Engineer: The site on our target, the mitochondrial 10 kDa heat shock protein, mixes oily side chains with charged groups and exposed loop backbone. A binder has to cover the former without stranding the latter away from water. We start from a helical minibinder of 81 residues.

Target: MAGQAFRKFLPLFDRVLVERSAAETVTKGGIMLPEKSQGKVLQATVVAVGSGSKGKTGEIQPVSVKVGDKVLLPEYGGTKVVLDDKDYFLFRDGDILGKYVD

Starting binder: SLEERRARDRREARERLERARREMRAIARAGDEEGLIRFRLETFEEIQRAYAEAADPEAFQRLLNEFLDLAYEFELEILAQ

Here is the predicted structure of the unmutated complex.
Amino acid sequence: MAGQAFRKFLPLFDRVLVERSAAETVTKGGIMLPEKSQGKVLQATVVAVGSGSKGKTGEIQPVSVKVGDKVLLPEYGGTKVVLDDKDYFLFRDGDILGKYVD
Amino acid sequence: SLEERRARDRREARERLERARREMRAIARAGDEEGLIRFRLETFEEIQRAYAEAADPEAFQRLLNEFLDLAYEFELEILAQ
């Protein structure tokens, strides 16, 4: 256990670090779903954001999401990052399909 | 001895940091955003593995923190270009 190393893992540029939402593993009748029948969870929570990217005029454009946002991920892509024995995923800001708003 | 292994770990951590600094500096001078992202991820994973096997894990914890701070500084350098 490395202690607090992952607190400093900020994504670079236009990358966004997310944690996928937990898959539902229990039916309404209380029966556990097999792992094979569980689809990939495409909802996630943003846990860290990068500084952004250069825009067309050279300005820094911040990423489109912020820490705490709930987002919809594409079905493919992303890079898994293991921090403190938990799985997180890096996505390019532009590849995130949307965020849920209240 | 255990102390000899710990001293070796501390030397290795310092050497890894200096190599990473040189590599990131070259990447940043080239303005290579994707290269910096890739190098940071790969090096982060390498350091975590070294930490798991270290006789002196605090040396690699310090290395990891310093490396992540350096990567951020080089990001800012690229963005300023």
């Amino acid at each position: 256990m490395a202690g607090q190393a992952f607190r400093k893992f900020l994504p670079l540029f236009d990358r966004v670090l997310v944690e996928r939402s937990a898959a539902e593993t229990v039916t309404k009748g209380g029966i556990m779903l097999p792992e094979k029948s569980q689809g990939k969870v495409l909802q996630a929570t943003v846990v860290a954001v990068g500084s952004g990217s250069k825009g067309k005029t050279g300005e820094i454009q911040p990423v489109s999401v912020k820490v705490g946002d709930k987002v919809l991920l594409p079905e493919y892509g992303g890079t898994k990052v293991v921090l403190d024995d938990k799985d997180y995923f890096l996505f390019r800001d532009g590849d995130i399909l949307g965020k849920y708003v209240d | 001895s255990l102390e000899e292994r710990r001293a070796r770990d501390r030397r290795e951590a310092r050497e890894r940091l200096e190599r990473a600094r040189r590599e990131m500096r070259a990447i940043a001078r080239a303005g290579d955003e994707e290269g910096l992202i890739r190098f940071r991820l790969e090096t982060f994973e390498e350091i975590q593995r070294a930490y798991a096997e270290a006789a002196d894990p605090e040396a690699f914890q310090r290395l990891l923190n310093e490396f992540l701070d350096l990567a951020y500084e080089f990001e800012l350098e690229i963005l300023a270009q």

Analyst: The binder's helices 2 and 3 gather around F9, L12 and F13 in a target loop and reach the neighbouring strands. Every structure and binding effect discussed here comes from computational prediction rather than laboratory measurement.

Engineer: Should I37V/Y72F go into affinity maturation?

Analyst: No; it is predicted to undermine binding. I37 on helix 2 rests against target F13 and R15, while Y72 on helix 3 grazes target S51. The variant cannot be placed reliably, so contacts do not explain the loss.

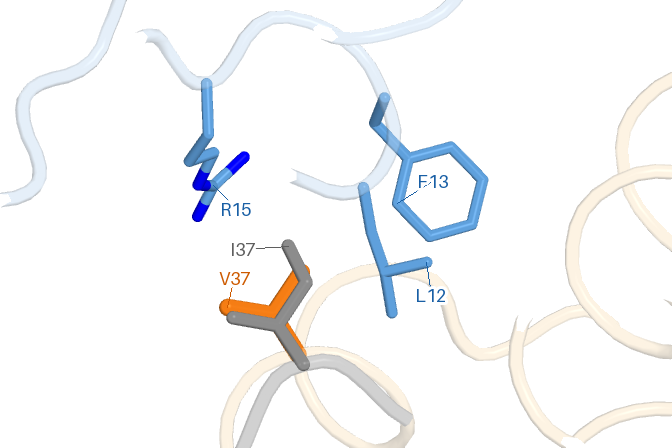
I37V near target L12, F13 and R15, with the old side chain gray, the new one orange and target residues blue. The close-ups each come from a single predicted structure, whose polar contacts are dashed; the discussion ignores those that don't recur across predictions.

Engineer: Does E33A weaken or strengthen the grip?

Analyst: Neither; the modelled grip is essentially unchanged. Alanine touches target F13 from helix 2 as glutamate does, suggesting that the charge adds little. We keep the starting design.

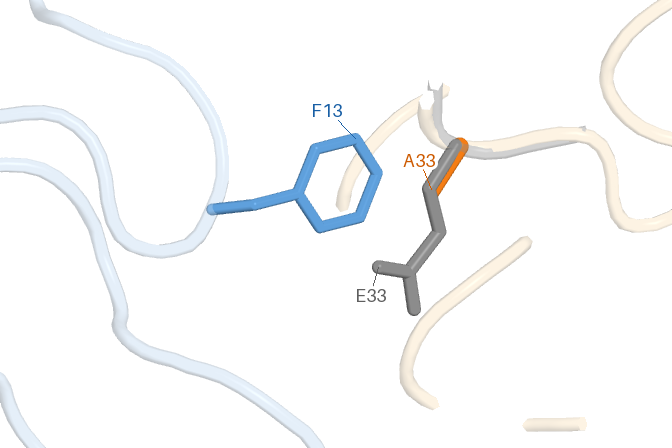
E33A beside target F13.

Engineer: Is I37V/R40Q expected to keep, gain or lose binding?

Analyst: A large gain is expected, making this the best design so far. Both helix 2 positions keep their partners: 37 meets target F13 and R15, while 40 lies against target F9 and L12 and hydrogen-bonds to the backbone of target L10. Neutral glutamine may be cheaper to bury there than arginine, but this trial cannot separate the edits.

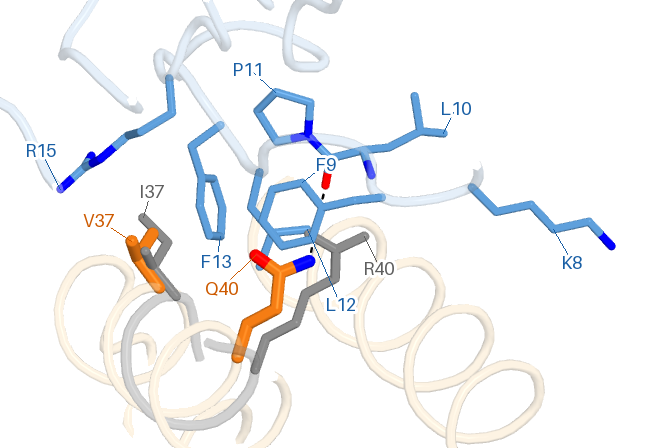
I37V/R40Q with target K8 through F13 and R15.

Engineer: Building on that, does L41Q/L79W improve complementarity?

Analyst: No, predicted binding worsens sharply. On helix 2, glutamine keeps leucine's contact with target T79 but loses target F9 and L90. On helix 3, tryptophan adds target S51 and G52, while binder Q81 loses its backbone hydrogen bond to target K54. Either edit could be responsible.

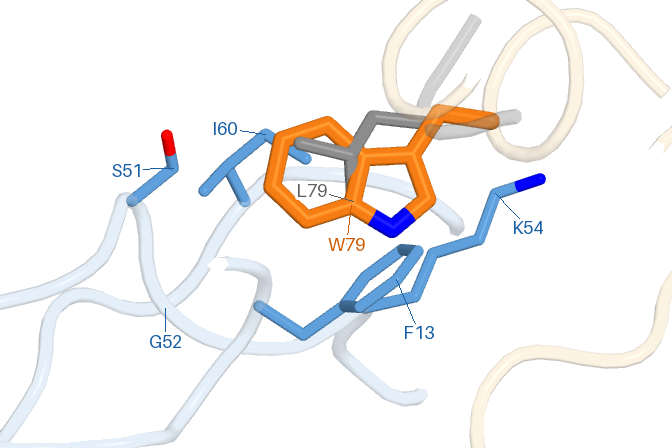
L79W among target F13, S51, G52, K54 and I60.

Engineer: Would Q40R/Y51F make a stronger or weaker binder?

Analyst: Much weaker, by prediction. Arginine retains glutamine's contacts, and position 51 on helix 2 shifts from target F6 to M1. Binder L41 leaves target F9 and L90, and binder L64 leaves target F6, so the pair may disturb nearby hydrophobic packing.

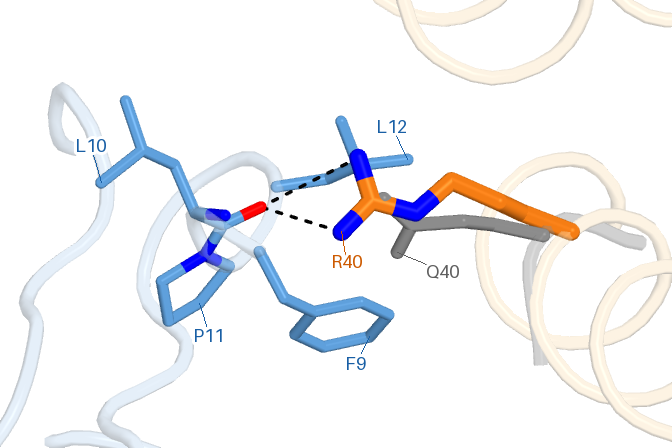
Q40R beside target F9, L10, P11 and L12.

Engineer: Should Q40K/I78V be carried forward?

Analyst: No; it is predicted to undermine binding severely. It puts a charge where Q40 meets the target loop and shortens I78, which leans on target F13 from helix 3. No dependable bound arrangement emerges, leaving the cause open.

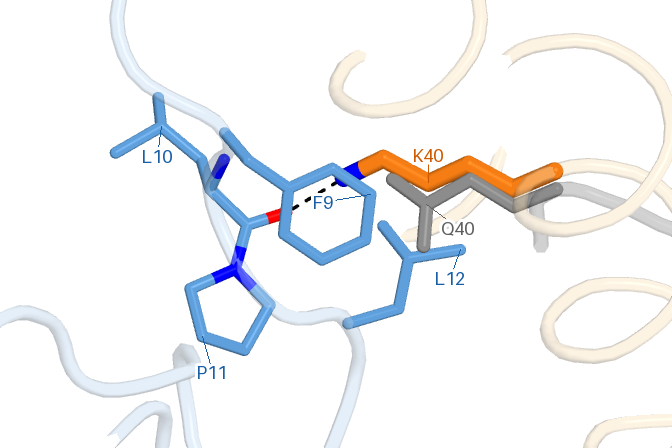
Q40K beside target F9, L10, P11 and L12.

Engineer: Does L76Q loosen or tighten the grip?

Analyst: It tightens the modelled grip and joins I37V/R40Q in the best design so far. Leucine at this helix 3 position has no consistent partner, whereas glutamine hydrogen-bonds to target S51. An idle oily group apparently becomes a useful polar one.

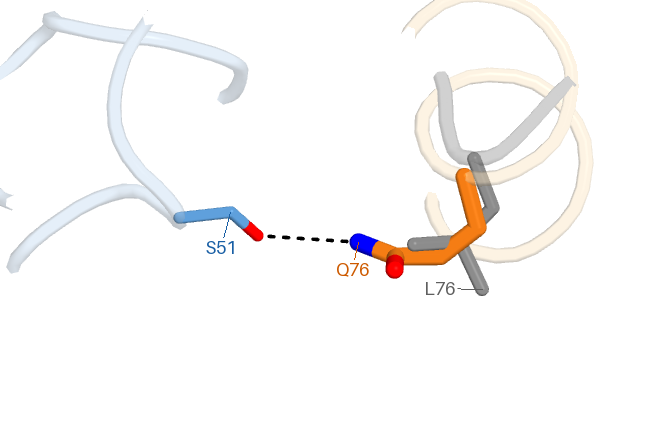
L76Q beside target S51.

Engineer: Should we expect L41N to keep, gain or lose binding?

Analyst: Expect a large loss. Leucine nestles against target F9 and L90, while asparagine only brushes them and target T79. A small polar amide probably covers this oily patch poorly, despite new contacts elsewhere with target L12 and V81.

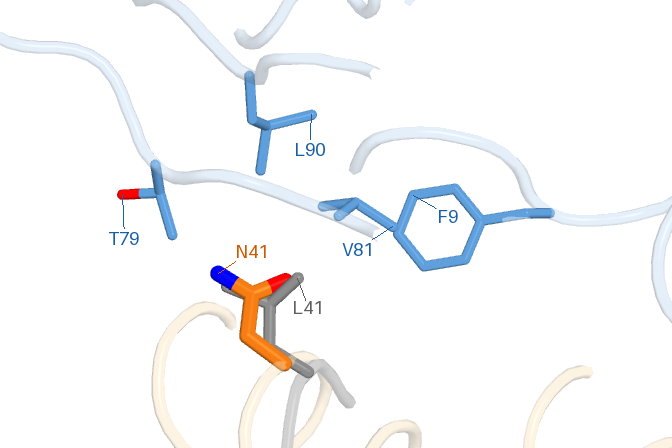
L41N among target F9, T79, V81 and L90.

Engineer: Does L79V improve the fit?

Analyst: No, computed binding worsens. Valine keeps target F13 and the backbone hydrogen bond to target K54, but seems too short to reach target I60. Binder Q76 also loses its bond to target S51.

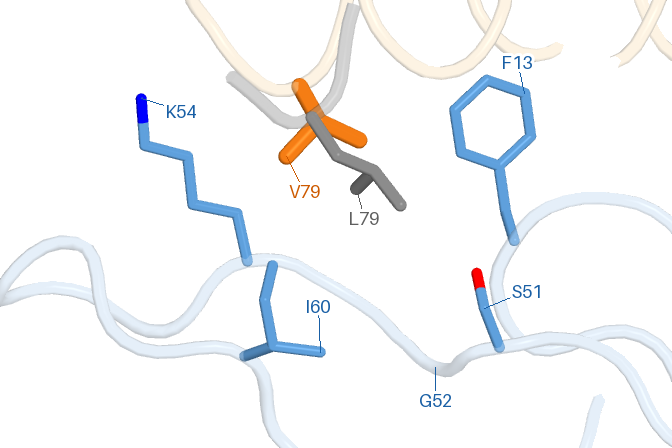
L79V among target F13, S51, G52, K54 and I60.

Engineer: With E75M/L79E, would you call the binder stronger or weaker?

Analyst: Weaker, as modelled. Methionine on helix 3 still touches target L12 and F13, but lacks E75's hydrogen bonds to the target's F13 backbone and S51. Glutamate at 79 bonds to target S51 but gives up target I60, and binder Q76 loses its bond. One new polar link apparently cannot repay those losses.

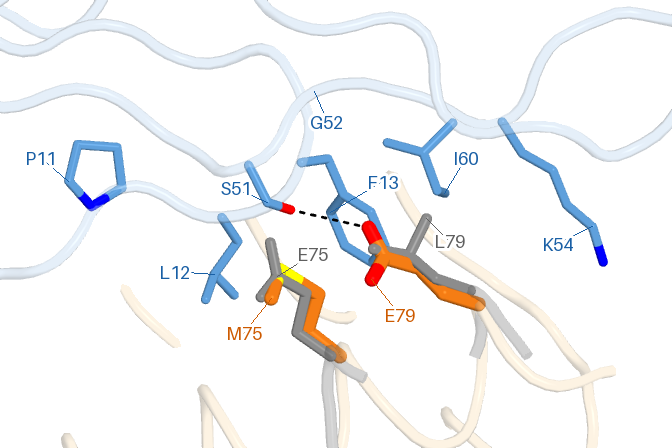
E75M/L79E with target residues including L12, F13, S51, K54 and I60.

Engineer: Does E33M/E75V belong in affinity maturation?

Analyst: No; predicted binding falls steeply. Both original glutamates touch target F13, and valine cannot make E75's side-chain hydrogen bonds. That may matter, but the variant's placement is too uncertain to assign a cause.

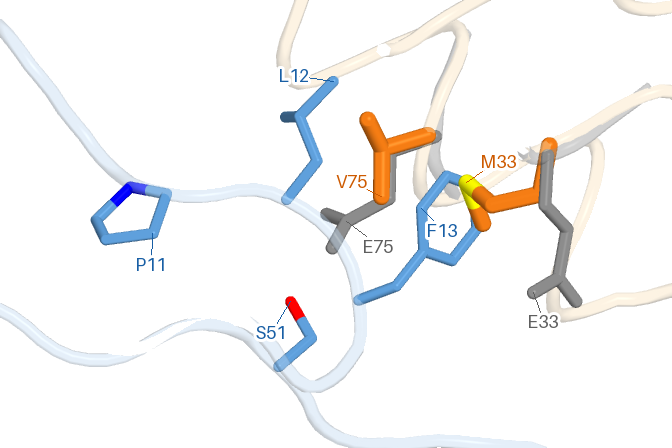
E33M/E75V laid onto the earlier design's pose, with target P11, L12, F13 and S51.

Engineer: Does Q40A strengthen or weaken the hold?

Analyst: It greatly weakens the predicted hold. Alanine loses target F9 and the hydrogen bond to target L10, and scarcely reaches target L12. Binder Y72 picks up that backbone bond, but binder L41 and Q76 lose target F9 and S51, respectively. Neutrality alone seems insufficient at 40 without reach or a hydrogen-bonding tip.

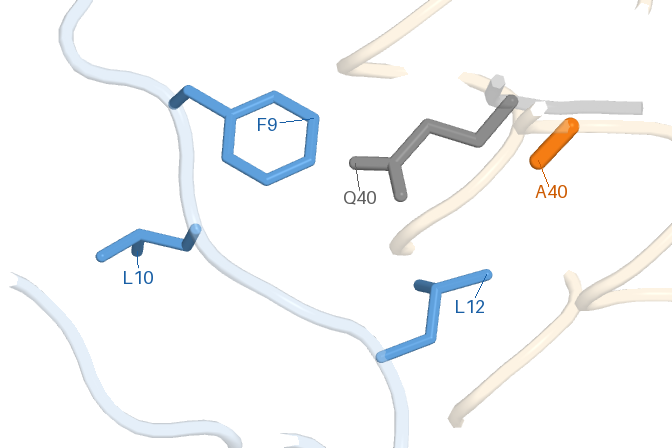
Q40A beside target F9, L10 and L12.

Engineer: Is E75Q likely to keep, gain or lose binding?

Analyst: It is expected to lose binding. Glutamine preserves glutamate's packing and hydrogen-bond partners, although neighbouring Q76 loses target S51. The carboxylate, a stronger acceptor, may support this polar network better than an amide does.

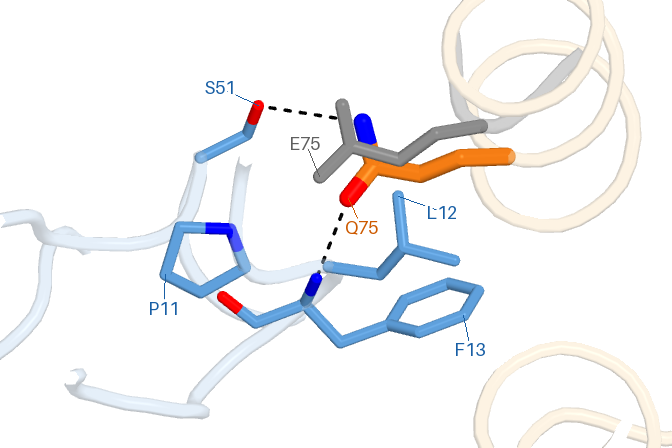
E75Q with target P11, L12, F13 and S51.

Engineer: Does Q40R alone improve complementarity?

Analyst: No, computed binding worsens greatly, which isolates the value of glutamine over arginine. Position 40 keeps its partners, yet binder L41 loses target F9 and L90, and binder Q76 loses target S51. New contacts from binder V37 and Y72 do not compensate. Arginine's charge or length may unsettle the surrounding fit.

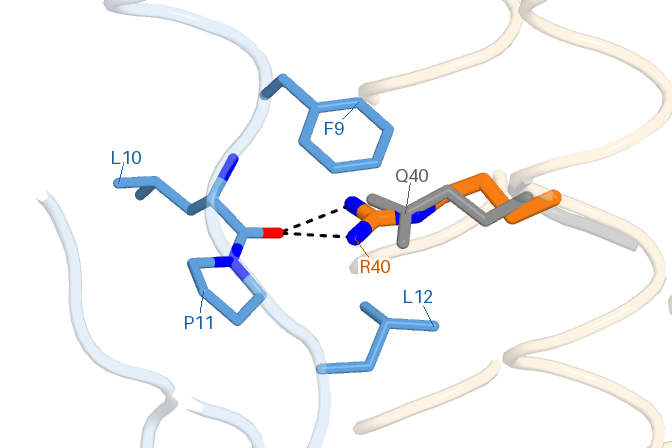
Q40R with target F9, L10, P11 and L12.

Engineer: Would Q40Y give a stronger or weaker binder?

Analyst: Neither; predicted binding is comparable, so Q40 stays. Tyrosine keeps glutamine's contacts, including the backbone bond, and also rests on target L10. Binder E33 gains a salt bridge to target R15 but nears the like-charged target D14. Since a large neutral donor fits, bulk alone probably does not explain arginine's penalty.

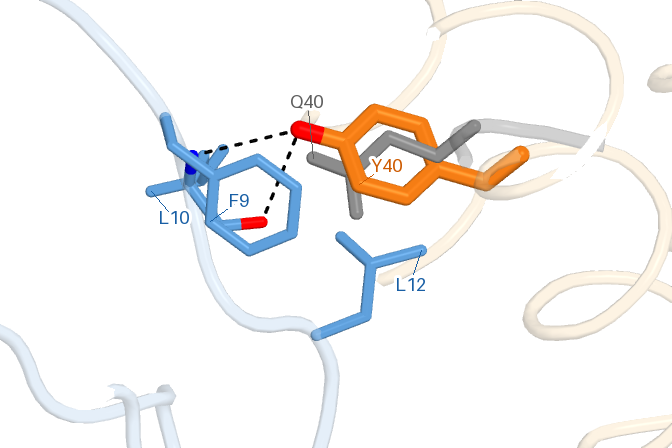
Q40Y beside target F9, L10 and L12.

Engineer: Should L36V go forward?

Analyst: No; it is predicted to reduce binding. Leucine on helix 2 spans target L12 and F13, whereas valine meets only the latter. The extra reach appears to matter.

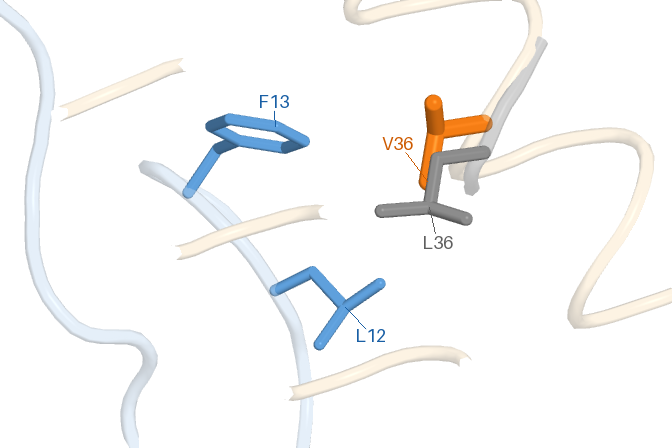
L36V beside target L12 and F13.

Engineer: Does L64F weaken or strengthen the grip?

Analyst: Neither; the computed grip is about the same, so leucine stays. It skims target A5 from helix 3, while phenylalanine lies against target F6 and R7. Binder Q61 and N65 also gain hydrogen bonds to the target backbone. The contacts do not explain why these additions bring no benefit.

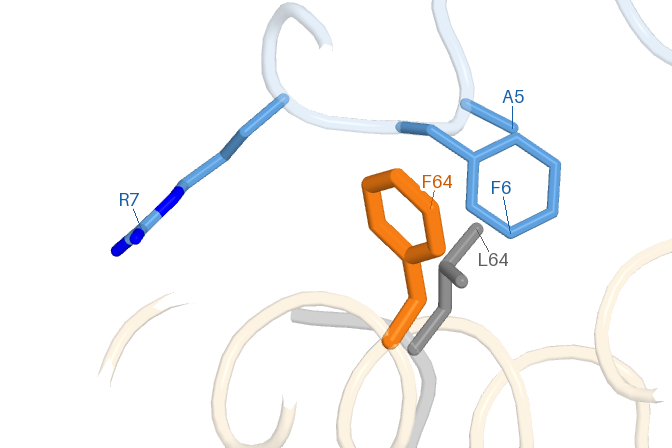
L64F near target A5, F6 and R7.

Engineer: Would V37I/Q40R keep, gain or lose binding?

Analyst: A loss is expected. Isoleucine adds target L12 and arginine keeps glutamine's partners, but binder L41 loses target F9, and binder E75 and Q76 both lose their bonds to target S51. The drop is milder than with Q40R alone, hinting that valine is not inherently better than isoleucine at 37.

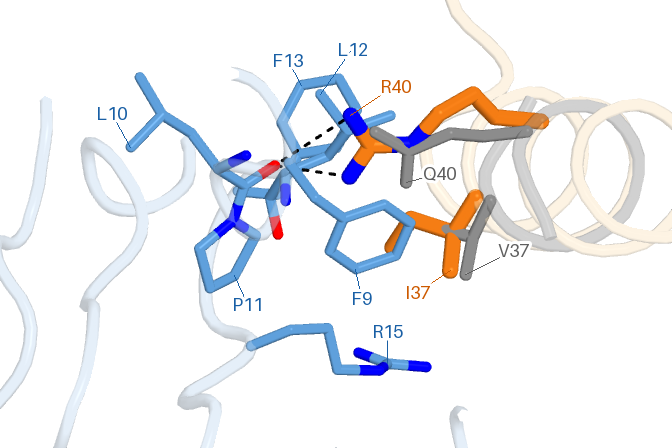
V37I/Q40R with target F9 through F13 and R15.

Engineer: Does V37W/Q81D make the surfaces fit better?

Analyst: No, modelled binding worsens sharply. Tryptophan trades target F13 for L12, and binder E34 loses its salt bridges to target R15 and R92. At the binder's tail, aspartate retains the backbone bond to target K54. Crowding by tryptophan is plausible, though neither edit is isolated.

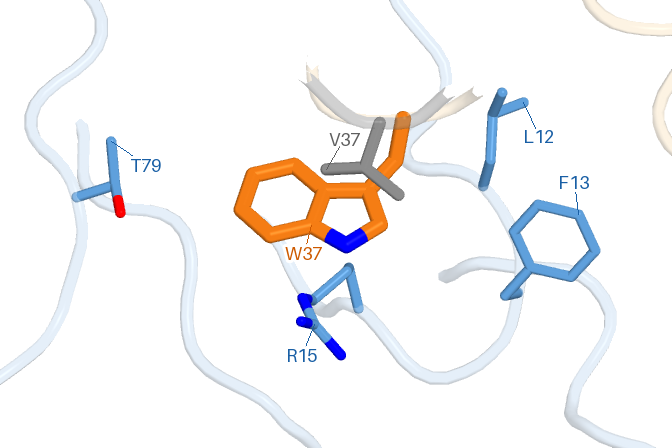
V37W among target L12, F13, R15 and T79.

Engineer: Which design is best overall?

Analyst: The one carrying I37V/R40Q/L76Q, which has a confidently modelled interface and is predicted to bind far better than the start.

Final binder: SLEERRARDRREARERLERARREMRAIARAGDEEGLVRFQLETFEEIQRAYAEAADPEAFQRLLNEFLDLAYEFEQEILAQ

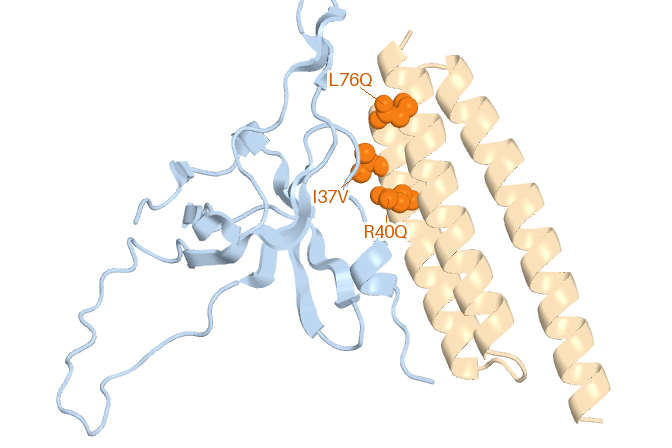
The final complex, with the target pale blue, the binder pale orange and the I37V/R40Q/L76Q side chains as orange spheres.

Engineer: What does this target want from a binder?

Analyst: The predictions favor hydrophobic side chains with enough reach: binder L36 across target L12 and F13, L41 against target F9 and L90, and L79 against target F13 and I60. Binder V37, F44, L68 and I78 complete that cover, and E34 pairs with target R15 and R92, though no trial isolates their contributions.

They also favor well-placed polar groups. Binder position 40 suits a neutral donor that reaches the target L10 backbone, either glutamine or tyrosine. Glutamate at 75 engages the target's F13 backbone and S51, and glutamine at 76 adds a bond to that serine.

They argue against arginine or alanine at 40, asparagine at 41, valine at 36 or 79, and replacing E75. Lysine at 40, glutamine at 41 and tryptophan at 37 also look unfavorable, though only from paired edits.